# Designing a minibinder against a MarR family regulator

The target was a MarR family transcriptional regulator from Streptomyces, possibly a single domain of it.

Target sequence: MPPPFTTATDRTLMLLPFDKWISIDAVARRAKIDKDTALSVMRAGRRRGVLRTRGKGTAQQVMRVHPGPRRTIRRSAEPER

Starting binder sequence: SARRRRRKRLKKALKALKKAIEAIQEILQKLMESADDEEAEREIEELFRIEMILIALYWELKQEIREEEED

Predicted starting complex, target first:
Amino acid sequence: MPPPFTTATDRTLMLLPFDKWISIDAVARRAKIDKDTALSVMRAGRRRGVLRTRGKGTAQQVMRVHPGPRRTIRRSAEPER
Amino acid sequence: SARRRRRKRLKKALKALKKAIEAIQEILQKLMESADDEEAEREIEELFRIEMILIALYWELKQEIREEEED
Repeated sequence: MPPPFTTATDRTLMLLPFDKWISIDAVARRAKIDKDTALSVMRAGRRRGVLRTRGKGTAQQVMRVHPGPRRTIRRSAEPER
Repeated sequence: SARRRRRKRLKKALKALKKAIEAIQEILQKLMESADDEEAEREIEELFRIEMILIALYWELKQEIREEEED
């Protein structure tokens, strides 16, 4: 069986509209999660490259972006670990 | 030109795909509100999988349009 979409993070990310800036409150309402959870999801989505963010703290907004081929992002000039 | 007509068709397809993804999201929200059994959960997971496929297609079309614009 394929793995289910059971994590709150995955389900939250898949409910967000593409190419539209929305608030943290809108994320929380859409996914029926609290603000702290929404902020955690936002950080995870940014790390995965599927969200862009703007603003500070709880006034932040997020925008779901389409995943691309792993085209090199300039901010990672030294991708060594 | 043929390039411009193709680009216009691709952009129209992108709009349709975006609407389809949004419709899937609306269905998912409603299903997740009422689902409480295994069959409903399976339907929800199938819809998430369909959304993933549409997103991949959307991205491929978007890349194709960007390549057309670079020429």

All structures and binding effects described here were computed, and only experiments could confirm them.

## Helix 1 and the beginning of helix 2

The first design carried Q25W and E41H, and predicted binding fell sharply. Binder Q25, on helix 1, had hydrogen-bonded to the backbone of target M14 and L16, while E41, on helix 2, had formed a salt bridge with target R11. The variant could not be placed reliably on the target, perhaps because the amide or the negative charge was missed.

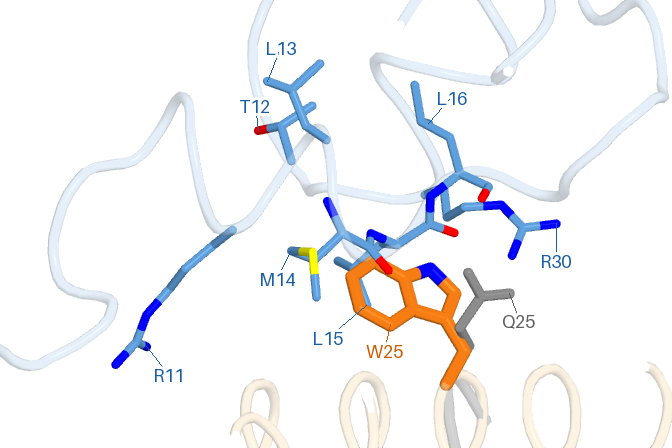
Q25W near target M14, L15 and L16, with the old side chain gray, the new one orange and target residues blue. Each close-up shows one of several predicted models, with close polar atoms joined by dashes; the description keeps to bonds found in a majority of the models.

The sequence containing I21K, Q25H and R49K was predicted to bind far more loosely than its parent, still the starting sequence. Binder I21 had rested against target F18, whereas R49 had only grazed target P2 and F5. No dependable complex emerged. A charge beside the F18 ring was a plausible cause, as was the loss of glutamine 25.

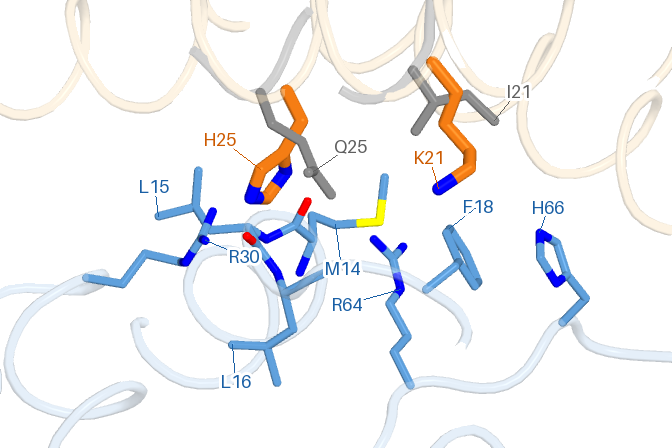
Q25H and I21K with target M14, L15, L16 and F18.

One would expect the next design, E45I, to bind more weakly than the parent sequence. Binder E45, on helix 2, had made only glancing contact with target F5, T6 and R11, yet isoleucine left the binding mode uncertain. The nearby hydroxyl and positive charge probably suited an acid better than a hydrocarbon.

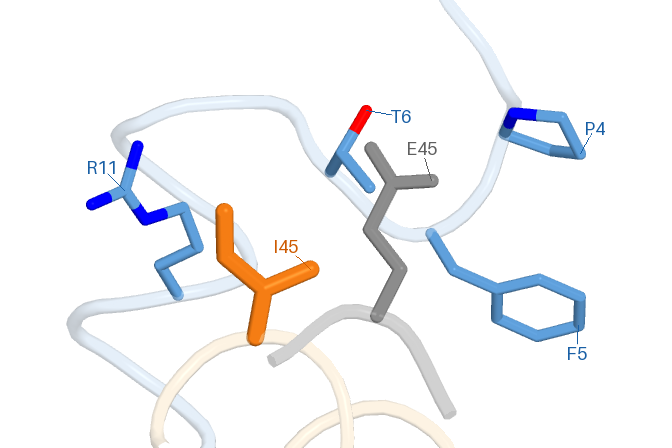
E45I beside target P4, F5, T6 and R11.

Taken together, E33G and E45L also weakened predicted binding. Glycine removed the helix 1 side chain that had formed a salt bridge with target K32, and leucine again made position 45 nonpolar. Either could explain the lack of a well-defined complex, and the starting sequence remained the parent.

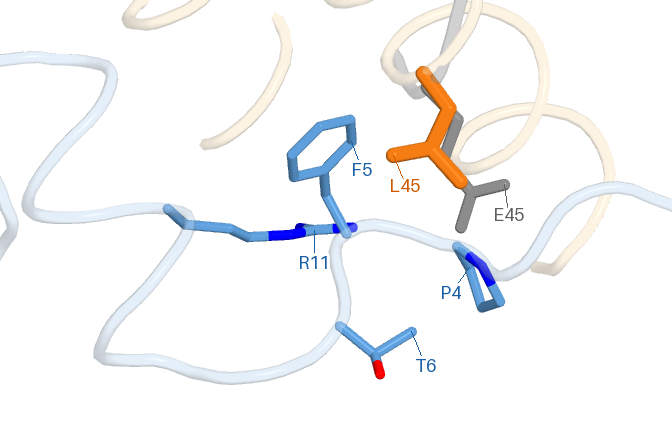
E45L beside target P4, F5, T6 and R11.

## Around target H66, F18 and M14

With Y58H, predicted binding rose greatly, and this design became the parent sequence. On helix 2, tyrosine had simply leaned on target H66. Histidine kept that contact and added a hydrogen bond, so its smaller ring, with nitrogens able to donate or accept one, was probably the better partner. Nearby, binder R66 gained contact with target P69, while binder W59 let go of target G68 and P69.

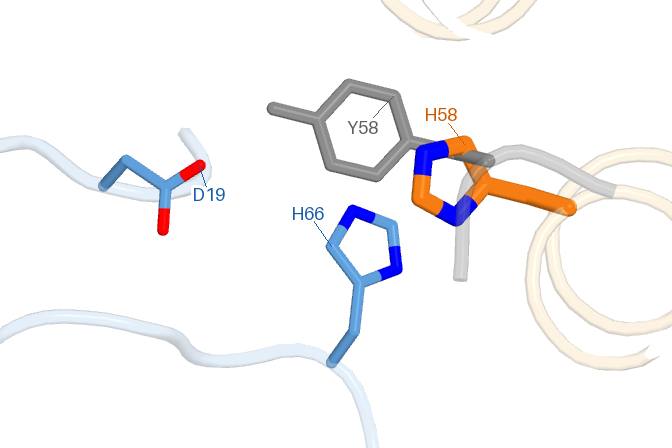
Y58H with target D19 and H66.

The sequence adding K18R, F48A and W59R bound more tightly in the prediction, and all three mutations were carried forward. On helix 1, position 18 traded a salt bridge with target D19 for packing against target H66. On helix 2, A48 kept phenylalanine's contacts with target R11 and M14 but not T6 and L15, and R59 stayed against target P67 without tryptophan's backbone hydrogen bond.

Binder E22 also engaged target F18 and H66, while binder Q25 lost its bonds to the backbone of target M14 and L16. Removing bulky rings may have let the helices resettle, although no single mutation could be credited.

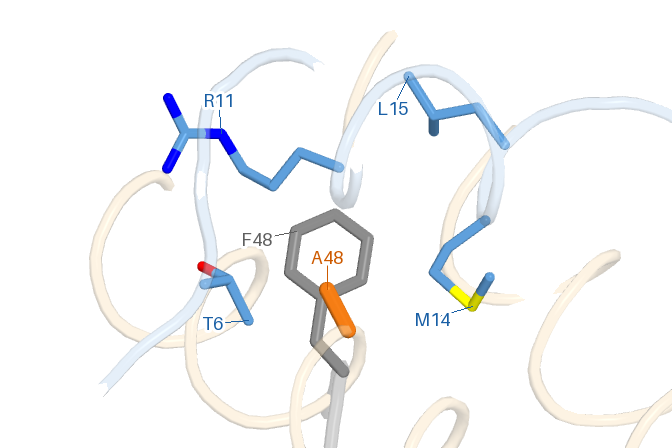
F48A among target T6, R11, M14 and L15.

Compared with this parent, the E22F and R59L design was expected to bind more weakly. Binder F22 still touched target F18 and H66 and avoided a like charge near target D19, but lost the hydrogen bond to H66. Binder L59 still met target P67. The missing bond may have mattered, as may the withdrawal of binder Q25 from target L15 and L16.

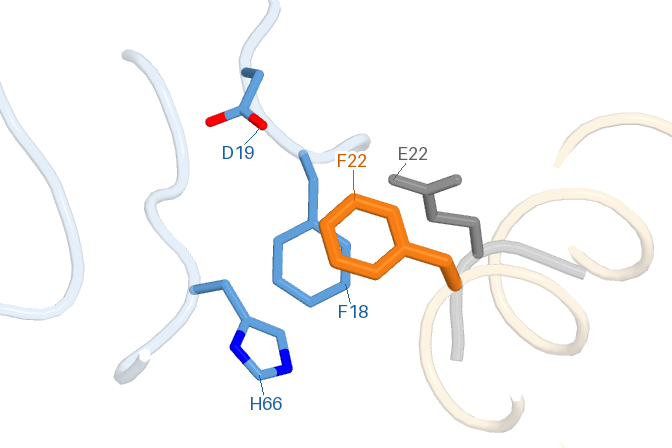
E22F facing target F18, D19 and H66.

As a group, R18E, I21K and I44M greatly reduced predicted binding and gave no credible placement. Binder R18 and I21 had lain against target H66 and F18, respectively, while I44 had just brushed target R11. Lysine 21 had now appeared in two poor designs, suggesting, without isolating the effect, that target F18 preferred a nonpolar neighbor.

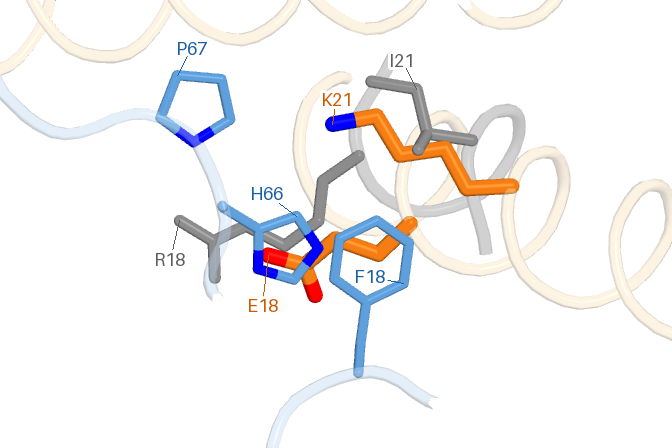
I21K and R18E near target F18, H66 and P67.

With A48N and R49F, computed binding dropped steeply. Binder A48 had sat against target R11 and M14, and R49 against target T6. A polar amide beside methionine or a rigid ring beside threonine might have fitted badly, but the modelled complex was too uncertain to tell.

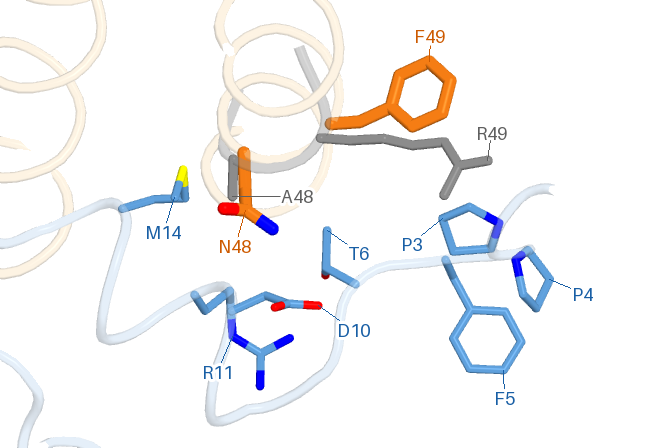
A48N and R49F with target F5, T6, R11 and M14.

## Helix 2 along target R64 to R70

The sequence containing E51Y, K62R and Q63I was predicted to bind much more loosely, with no settled orientation. Binder E51 had touched target M14 and formed a salt bridge with target R64. Binder K62 had bonded to the backbone of target P67, and Q63 had contacted target R70. Losing the salt bridge was one likely cost.

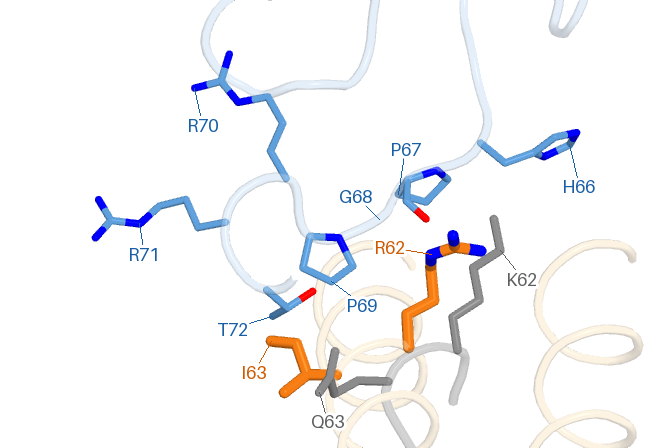
K62R and Q63I along target P67, G68, P69 and R70.

One would expect the R18S, E51V and R66M design to bind far more weakly than the parent sequence. It altered the binder's partners for target H66, R64 and P69, respectively, and yielded no trustworthy complex. Valine could not pair with target R64, but the two lost arginines might have mattered as much.

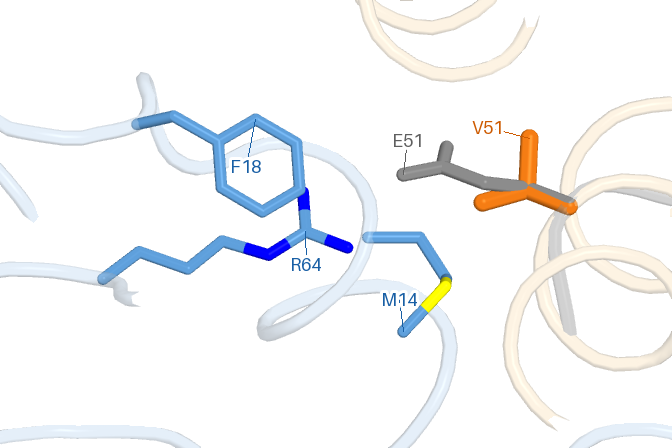
E51V with target M14, F18 and R64.

Taken as a pair, E38G and E60D improved predicted binding and entered the parent sequence. Loop position 38 had no persistent target contact before or after, and D60 preserved the salt bridge with target R70. The backbone of binder A35 gained a hydrogen bond to target K32, while helix 2 lost contacts with target T6. Glycine may have freed the loop, but the contacts did not clearly explain the gain.

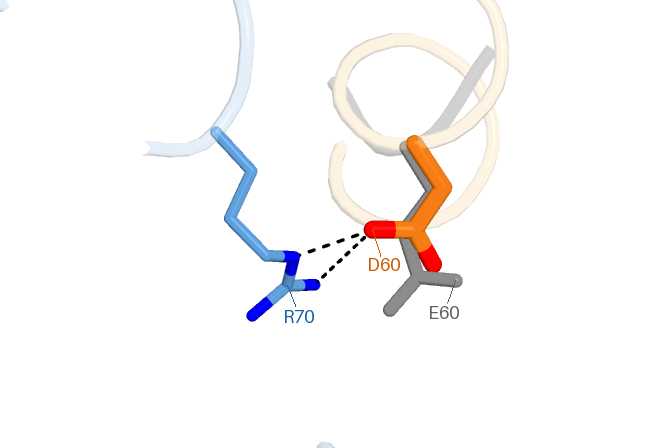
E60D beside target R70.

With L28A and E51N, predicted binding stayed about level, and the parent was kept. Both positions still touched target M14, and N51 replaced the salt bridge to target R64 with a hydrogen bond. Binder I24 and L47 took up contact with M14 as binder M52 and I55 lost it, suggesting compensatory repacking.

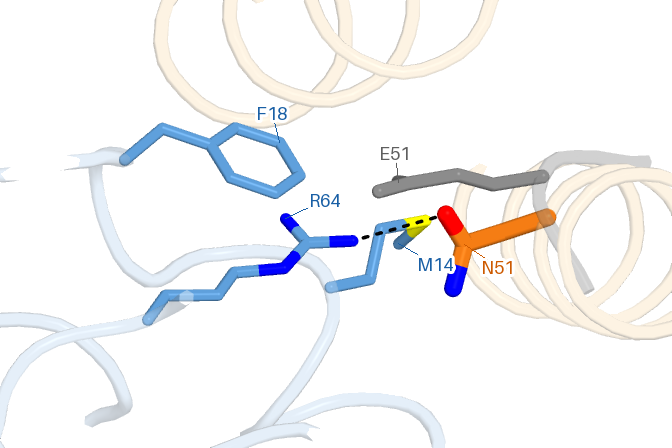
E51N with target M14, F18 and R64.

The sequence containing I44L and E51N was modelled as binding far more loosely, and its placement was unresolved. Binder I44 had scarcely reached target R11, so the contacts offered little explanation. Either leucine was disruptive there, or giving up the salt bridge to target R64 was tolerable only with the repacking seen alongside L28A.

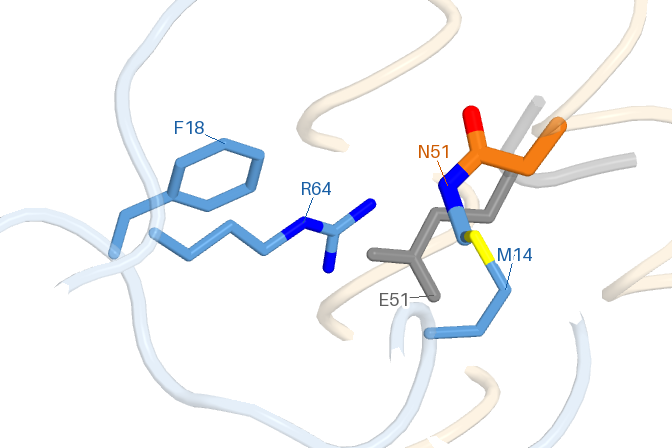
E51N near target M14, F18 and R64.

The single mutation E51D was expected to weaken binding greatly. Aspartate kept the charge but was one methylene shorter, and no reliable complex resulted. Glutamate may have been better shaped to lie on target M14 while pairing with R64. Length could not be the whole explanation, since the equally short asparagine had reached R64 alongside L28A.

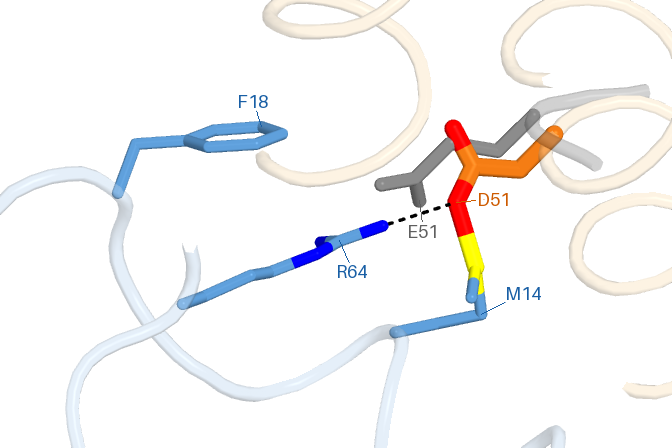
E51D with target M14, F18 and R64.

## The ends and middle of helix 2

Together, D37R and E45V bound much less tightly in the prediction and gave no clear binding mode. Binder D37, in the loop, had formed a salt bridge with target K32, which arginine would tend to repel. Binder E45 had rested on target T6, and valine, like isoleucine and leucine, offered that polar site no side-chain hydrogen bonds.

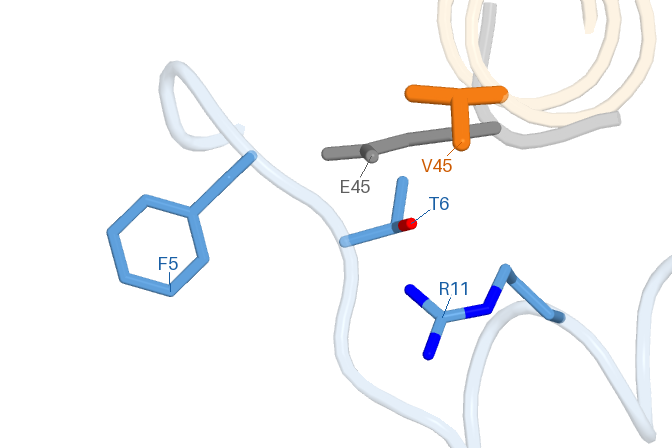
E45V beside target F5, T6 and R11.

With E45D and Q63T, predicted binding went up, giving a new parent sequence. Where glutamate had only touched target T6, D45 hydrogen-bonded to that side chain and to the backbone of target F5 and T6. It also met target P4 and formed a salt bridge with target R11. Binder T63 turned a marginal contact into a hydrogen bond with the backbone of target R70. Both shorter side chains seemed to place their polar groups better, though their contributions were not separated.

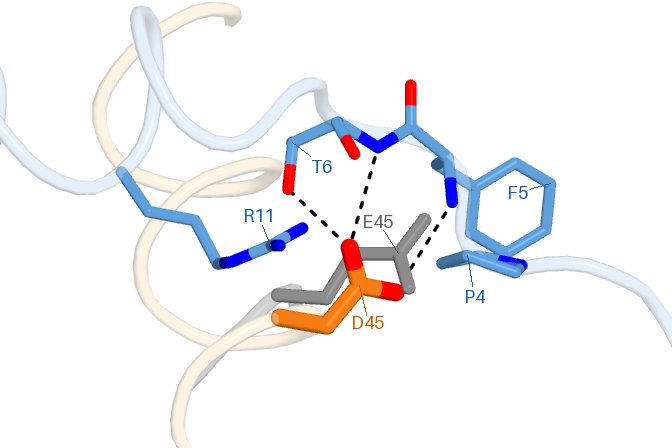
E45D beside target P4, F5, T6 and R11.

The sequence containing A56G was predicted to bind far more loosely. Alanine had only skimmed target R70, and glycine made no lasting contact. Distant contacts shifted too: binder R18 lost its salt bridge with target D19, while binder E41 gained bridges to target R11 and K32. Because glycine favors helices much less than alanine does, a less stable helix 2 was a reasonable inference.

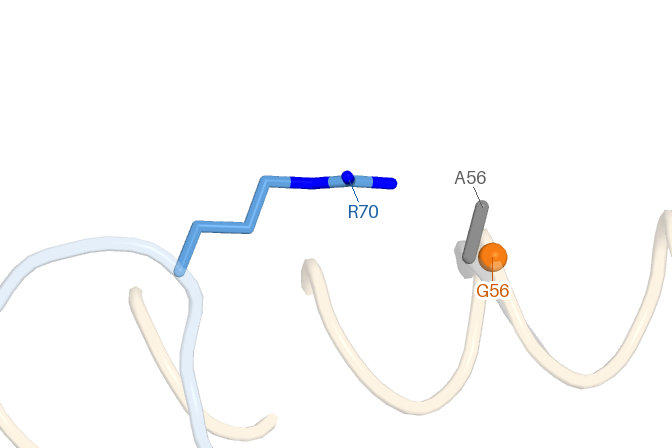
A56G near target R70.

One would expect the L28A, E51N and R66A design to bind about as tightly as the parent sequence, which was retained. Binder N51 again hydrogen-bonded to target R64, and binder I24 and L47 again moved onto target M14. That packing may have offset A28 losing target L15 and A66 losing the backbone bond to target R70, although A66 still touched target P69.

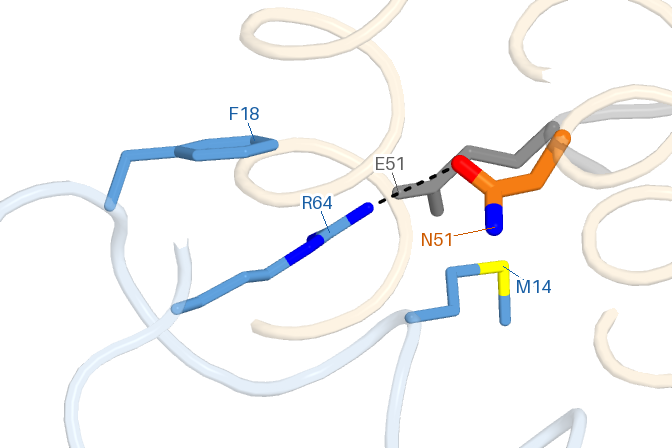
E51N among target M14, F18 and R64.

## The whole interface

The best design combined K18R, E38G, E45D, F48A, Y58H, W59R, E60D and Q63T, and was predicted to bind far better than the start, with a confidently modelled interface.

Final binder sequence: SARRRRRKRLKKALKALRKAIEAIQEILQKLMESADDGEAEREIDELARIEMILIALHRDLKTEIREEEED

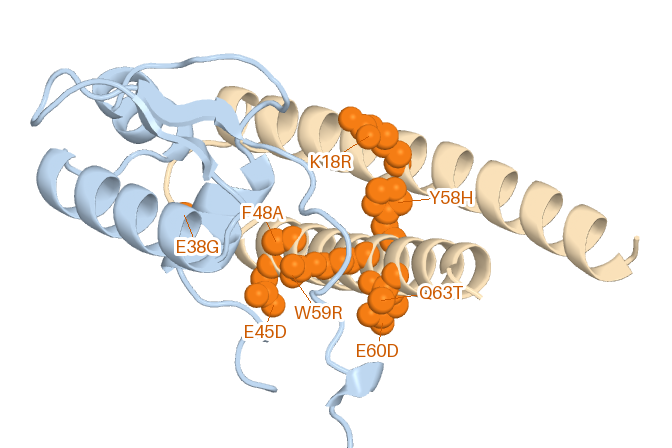
The final complex, with the target pale blue, the binder pale orange and side chains that differ from the start as orange spheres.

The predictions favored a nonpolar center, with binder I21 against target F18 and binder L28, A48, M52 and I55 around target M14. Around it they favored acids facing the target's arginines: aspartate 45 for R11, glutamate 51 for R64 and an acid at 60 for R70. Histidine 58 gave the only large gain traceable to one mutation, although its bond to target H66 was not among the final model's main contacts. Hydrogen bonds from binder E22 to target H66, and from binder Q25, K62 and T63 to the target backbone, extended the interface.

The predictions argued most directly against a hydrophobic residue at binder position 45, aspartate at 51 and glycine at 56. Lysine at 21, rings at 22 or 25, and tyrosine or valine at 51 also looked worth avoiding, though each was tested only alongside other mutations.